The target was a 4Fe-4S dicluster domain-containing protein from a Nitrososphaeria archaeon.

Target sequence, possibly a single domain: MFNNMVSQFLSMSTWRGVPREIIPWYPTVIDELCNGCQKCFRMCPTKVYEWNEEKSVPIVRDPLKCIVGCSNCANACPTKAIMFPPIEILSSFERF

Starting nanobody, numbered sequentially along the chain: EVQLVESGGGLVQAGGSLRLSCVASGITISLHAMAWYRQPPGNERDWVATIVKDFTFYADSVKGRFTVSRDNAKNTLYLQMNSLEPEDTATYYCWDPRTEIWGQGTLVTVSS

Backbone model:
């Protein structure tokens, strides 16, 4: 019944054949370092963030929408409040 | 050949704890990303947790109650399940996405 399991994964979002849900590639925000500039929230092409008006910091609302391997928001953050895992963890998911 | 063998399932009352094991052969478990899935009776398999290098990640429904870990010397993946709820009743599988190998599963039944 391997075909049934493959069909299940084909109906899911995947990265290089691996279900997106198991790949922990998304930002972590250190609120204490955030200056409230909204660059990350405004720039994200897949709208990973929502804005917390009360605290003036981003909320990682939809982490699985983050494009695997993208850290543009961390690079752009002026206070370095956004962290990603090391890119090297992605090789542990790749075949070959 | 790669094999994954789960064990540690059983019947437990709500609020209880279980520790599941997944013994791997044919791969070195510390070099792979590994996942736990569960399949509740009559339902699809749901992702539970991922461990990759020193990073662990959990589905919202199990955060704070479940902990994934591994013992590299025994080539074994663990899932510590605390504060179990009836909704945790499922067959639990470990999975290696690089080889696409599943284990046979271990049944956990949580009684109310």
């Amino acid at each position: 019944m391997f075909n049934n399991m493959v069909s299940q994964f084909l109906s899911m979002s995947t990265w290089r054949g691996v279900p997106r849900e198991i790949i922990p590639w998304y930002p972590t925000v250190i609120d204490e370092l955030c200056n409230g500039c909204q660059k990350c929230f405004r720039m994200c092409p897949t709208k990973v963030y929502e804005w917390n008006e009360e605290k003036s910091v981003p909320i990682v609302r939809d982490p699985l929408k983050c494009i695997v391997g993208c850290s543009n928001c961390a690079n752009a953050c002026p206070t370095k409040a956004i962290m990603f895992p090391p890119i090297e963890i992605l090789s542990s998911f790749e075949r070959f | 050949e790669v094999q994954l063998v789960e064990s540690g399932g059983g019947l437990v009352q709500a609020g209880g704890s279980l520790r599941l094991s997944c013994v791997a052969s044919g791969i070195t478990i510390s070099l792979h990303a590994m996942a736990w899935y569960r399949q509740p009776p009559g339902n699809e398999r749901d992702w539970v947790a991922t461990i990759v290098k020193d990073f662990t990640f959990y589905a919202d429904s199990v955060k704070g109650r479940f902990t994934v870990s591994r013992d590299n010397a025994k080539n074994t993946l663990y899932l510590q399940m605390n504060s179990l709820e009836p909704e945790d009743t499922a067959t639990y599988y470990c999975w290696d996405p690089r080889t696409e190998i599943w284990g046979q599963g271990t049944l956990v039944t949580v009684s109310s």

All structures and outcomes here came from computational prediction, and no affinity was measured.

The first variant, V52M in the binder's CDR2, weakened the modelled interaction. V52 had rested against the target's helical residues I89 and F93, whereas the methionine variant could not be placed reliably. The longer side chain may have fitted poorly there.

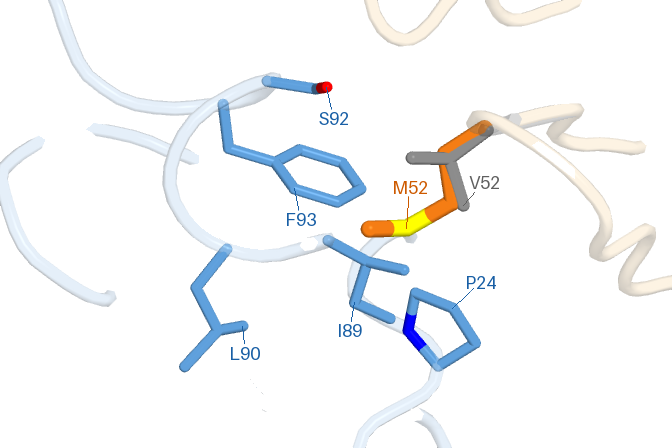
V52M overlaid on the earlier pose near target I89 and F93, with the old side chain gray, the new one orange and target residues blue. Dashes in these pictures mark polar contacts in a single prediction; the description keeps to bonds found in a majority of the models.

P97R, in CDR3, was predicted to be very harmful. The proline had lain against target V18 and I22 while its backbone hydrogen-bonded to R95. No dependable pose emerged with arginine, a long, charged residue that plausibly suited this nonpolar patch badly.

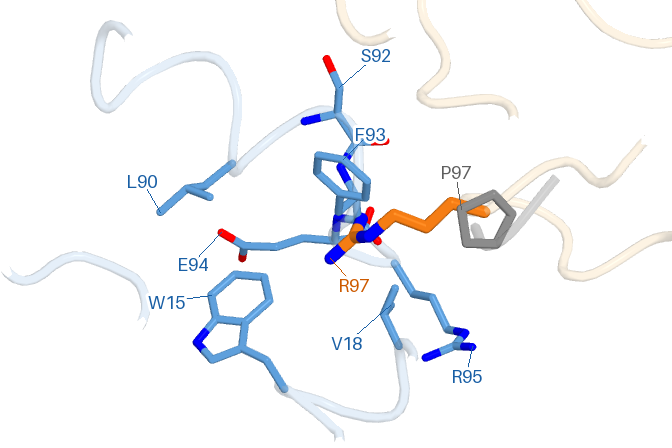
P97R overlaid on the earlier pose, near target V18, F93 and R95.

With T50S in CDR2, the modelled interaction became much weaker. T50 had hydrogen-bonded to the backbone of target I22 and touched both I22 and F93. Serine retains a hydroxyl but lacks the methyl group, so the uncertain pose that resulted suggested that threonine's shape mattered too.

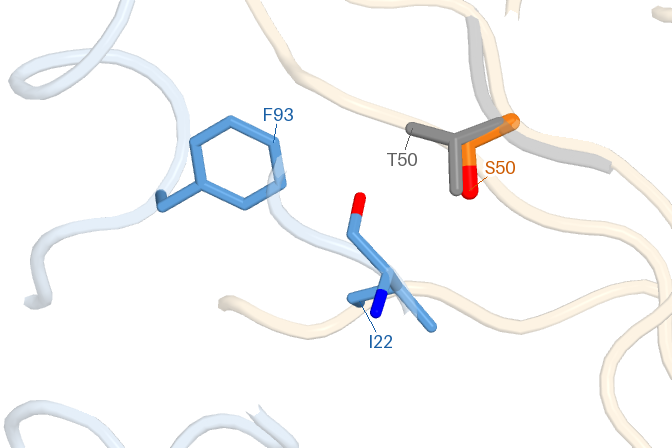
T50S overlaid on the earlier pose, beside target I22 and F93.

P97S was also predicted to do considerable harm, leaving the binder's placement unresolved. Since both a large and a small substitute had fared badly, proline probably contributed something specific, such as a rigid loop or a nonpolar ring against target V18 and I22.

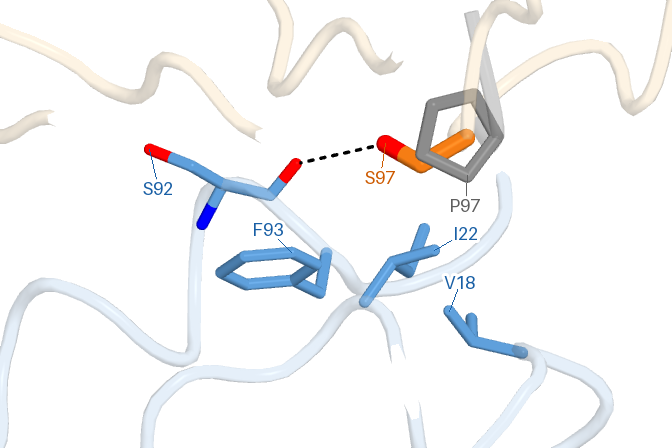
P97S with target V18, I22, S92 and F93.

The combination of T28I and A33G in CDR1 with F55Y in CDR2 strengthened the modelled interaction and became the best design so far. Neither residue at position 28 contacted the target consistently. G33 gave up alanine's contacts with target S92 and F93 but kept the backbone hydrogen bond to S92. Y55 preserved the ring's contacts with P86 and I89 and also reached P85. The gain could not be assigned to any single replacement.

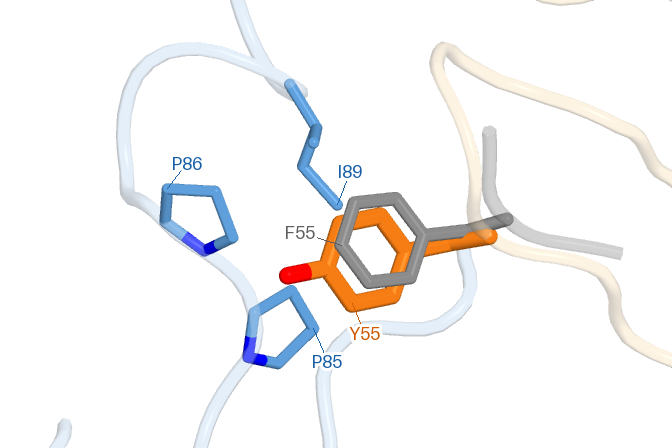
F55Y with target P85, P86 and I89.

Applied together to this new design, G33A, V52A and K53L were predicted to be harmless but brought no gain, and were not kept. A33 regained its contacts with target S92 and F93. A52 touched only F93, where valine had also reached P24 and I89, while L53 met E88 in addition to lysine's partner, I89. These gains and losses may have offset one another.

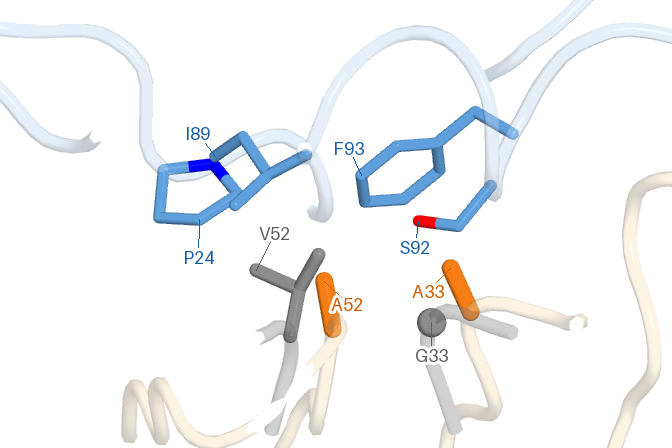
V52A and G33A with target P24, I89, S92 and F93.

V52A alone made the modelled interaction far weaker than that of the best design so far. Valine's contacts with target P24, I89 and F93 gave way to an unreliable pose. Because the preceding variant had tolerated the same alanine, its effect appeared to depend on the neighbouring binder residues.

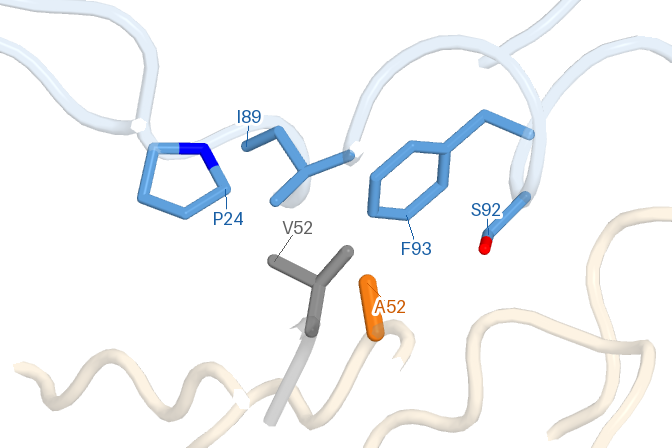
V52A with target P24, I89, S92 and F93.

F57I, in CDR2, was predicted to be helpful and was carried forward. The phenylalanine had spread across target I22, I23, P24, Y26 and L64, whereas isoleucine touched only P24 and Y26. Binder Y55 gained contact with P24, but framework residue Y37 lost its hydrogen bond to E21, and both Y37 and P97 lost contact with I22. This smaller set of contacts did not readily explain the improvement.

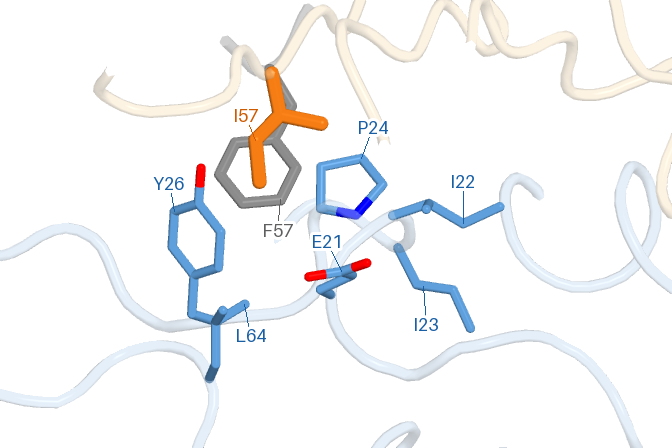
F57I with target I22, P24, Y26 and L64.

L31F, in CDR1, left the modelled interaction essentially unchanged and was not adopted. Leucine and phenylalanine alike only grazed target S92, so the added ring apparently had little surface to engage.

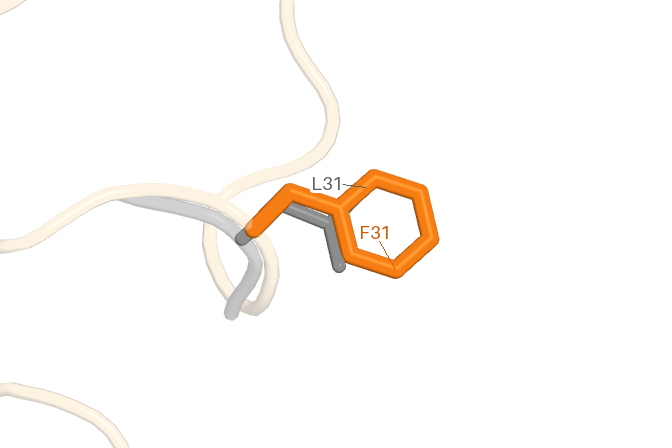
L31F, with no target residue close enough to be drawn.

Pairing H32L in CDR1 with Y55L weakened the modelled interaction sharply. H32 had merely brushed target S92, but Y55 had covered P24, P85, P86 and I89, and the variant had no trustworthy pose. Aromatic rings sit well against prolines, which made the loss of tyrosine a plausible cause, although H32 might have supported its own loop.

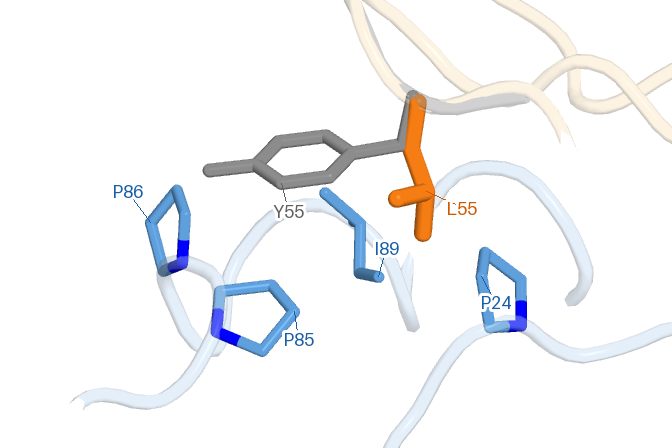
Y55L overlaid on the earlier pose, near target P24, P85, P86 and I89.

H32N with Y55I was likewise predicted to be very harmful, and the pose was again uncertain. Isoleucine, like leucine, offered no flat ring to the target's prolines. The result fitted an aromatic preference at position 55, but both variants had also removed H32, so the effects could not be separated.

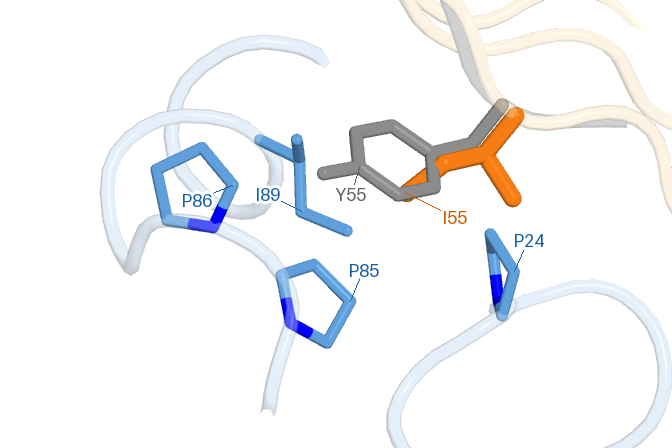
Y55I overlaid on the earlier pose, near target P24, P85, P86 and I89.

The modelled interaction was much weaker with T50D, for which no reliable placement was found. Aspartate put a charge where threonine had met target I22 and F93, and it lacked a hydroxyl to donate a hydrogen bond to the I22 backbone. Together with the serine result, this suggested that the site favored both threonine's hydroxyl and its methyl group.

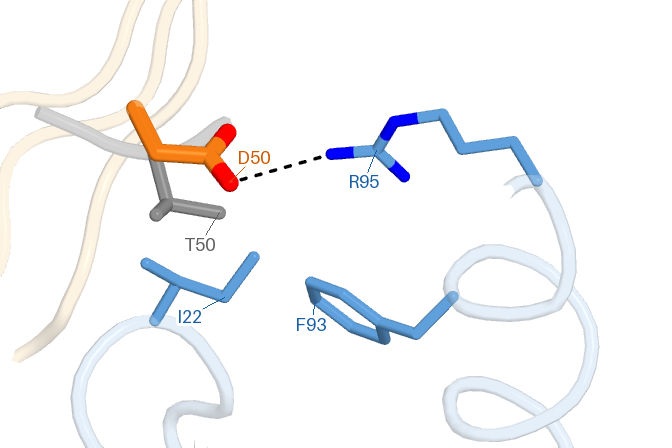
T50D with target I22, F93 and R95.

K53P together with R98Q in CDR3 was predicted to be strongly harmful. K53 had touched target I89, while R98 had lain along F93 and E94 and hydrogen-bonded to the E94 backbone. The variant's pose was unresolved. Proline may have distorted CDR2, or the shorter, neutral glutamine may have been a poor substitute for arginine.

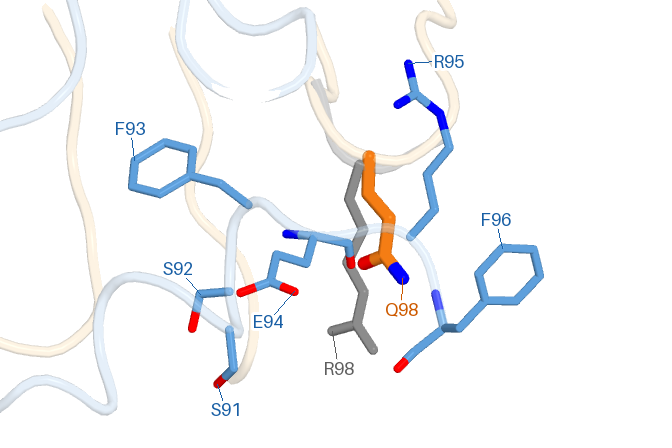
R98Q overlaid on the earlier pose, near target F93, E94 and R95.

V52P greatly weakened the modelled interaction. Valine's contacts with target P24, I89 and F93 were not replaced by any dependable arrangement. Although nonpolar and similar in size, proline restricts the backbone and lacks an amide hydrogen, which may have disturbed CDR2.

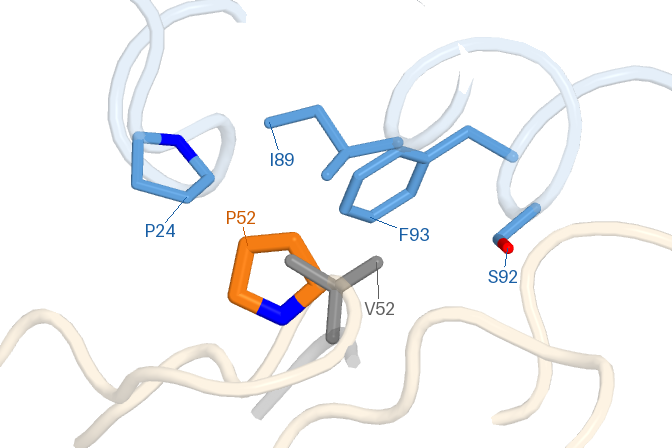
V52P overlaid on the earlier pose, near target P24, I89 and F93.

When V52A was combined with I57H, the modelled interaction grew stronger, and this variant became the best design so far. A52 again touched only target F93. H57 kept isoleucine's contacts with P24 and Y26, reached I22, and hydrogen-bonded to Y26 and the E21 backbone. Elsewhere, binder Y37 regained contact with I22, P97 made its backbone hydrogen bond to R95, and R98 reached S92. The polar ring may have compensated for the smaller residue at position 52, or used the room it left, but I57H was never tested alone.

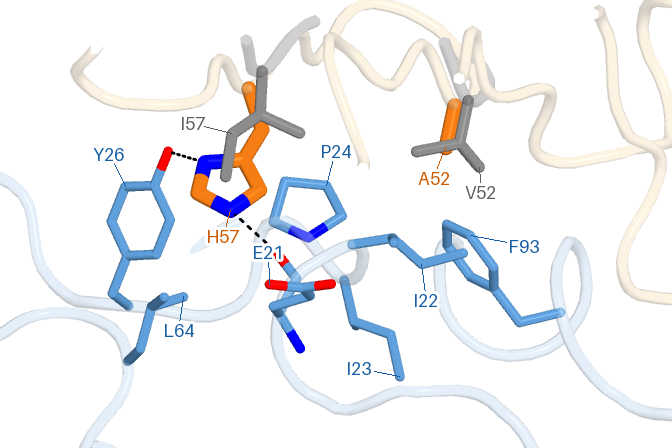
I57H and V52A with target E21, I22, P24, Y26 and F93.

L31N with E100T in CDR3 was predicted to be very harmful. Position 31 still only skimmed target S92, but E100 had formed a salt bridge with R95, and threonine made no lasting target contact. The pose shifted, separating binder Y55 from P24 and binder W95 from I22. Loss of the charge pair was the likelier cause, though it was not isolated.

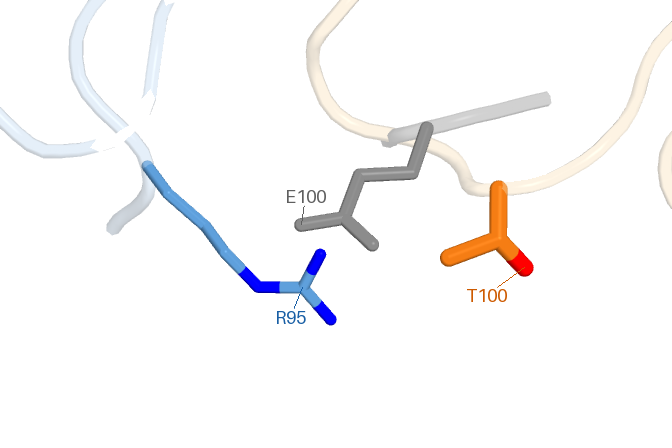
E100T with target R95.

The best design overall carried T28I, A33G, V52A, F55Y and F57H relative to the start. Its modelled interaction was far stronger than the starting design's, although confidence in the interface was only moderate.

Final sequence: EVQLVESGGGLVQAGGSLRLSCVASGIIISLHGMAWYRQPPGNERDWVATIAKDYTHYADSVKGRFTVSRDNAKNTLYLQMNSLEPEDTATYYCWDPRTEIWGQGTLVTVSS

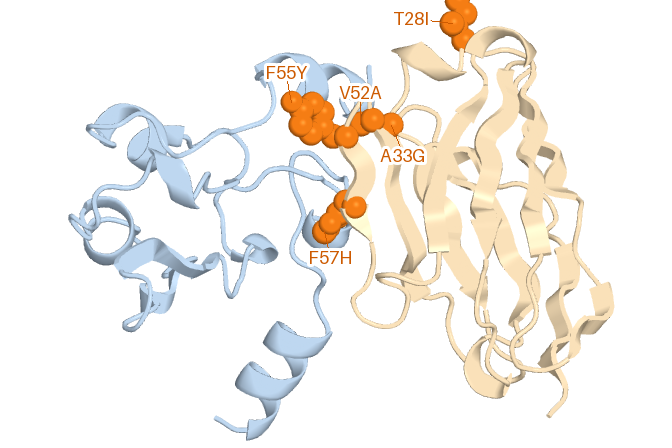
The final complex, with the target pale blue, the binder pale orange and side chains differing from the start as orange spheres.

Overall, the predictions favored a binder that covered the nonpolar surface around target I22, P24, I89 and F93 and added well-placed polar bonds. Threonine at binder position 50 and proline at 97 were the best-supported requirements, with Y37, W47 and W95 also lying against I22. The favored design had an aromatic ring at 55 for the target's prolines, and a hydrogen-bonding histidine at 57 alongside alanine at 52. In CDR3, a long, basic residue at 98 lay along F93 and E94, and an acidic one at 100 paired with R95, though neither was tested singly. Position 33 bonded to S92 through its backbone and needed no side chain to do so, while positions 28 and 31 offered little contact.

The predictions disfavored serine or aspartate at 50, arginine or serine at 97, and methionine, proline or an unaccompanied alanine at 52. Less conclusively, they argued against aliphatic residues at 55 and against removing the charges at 98 and 100.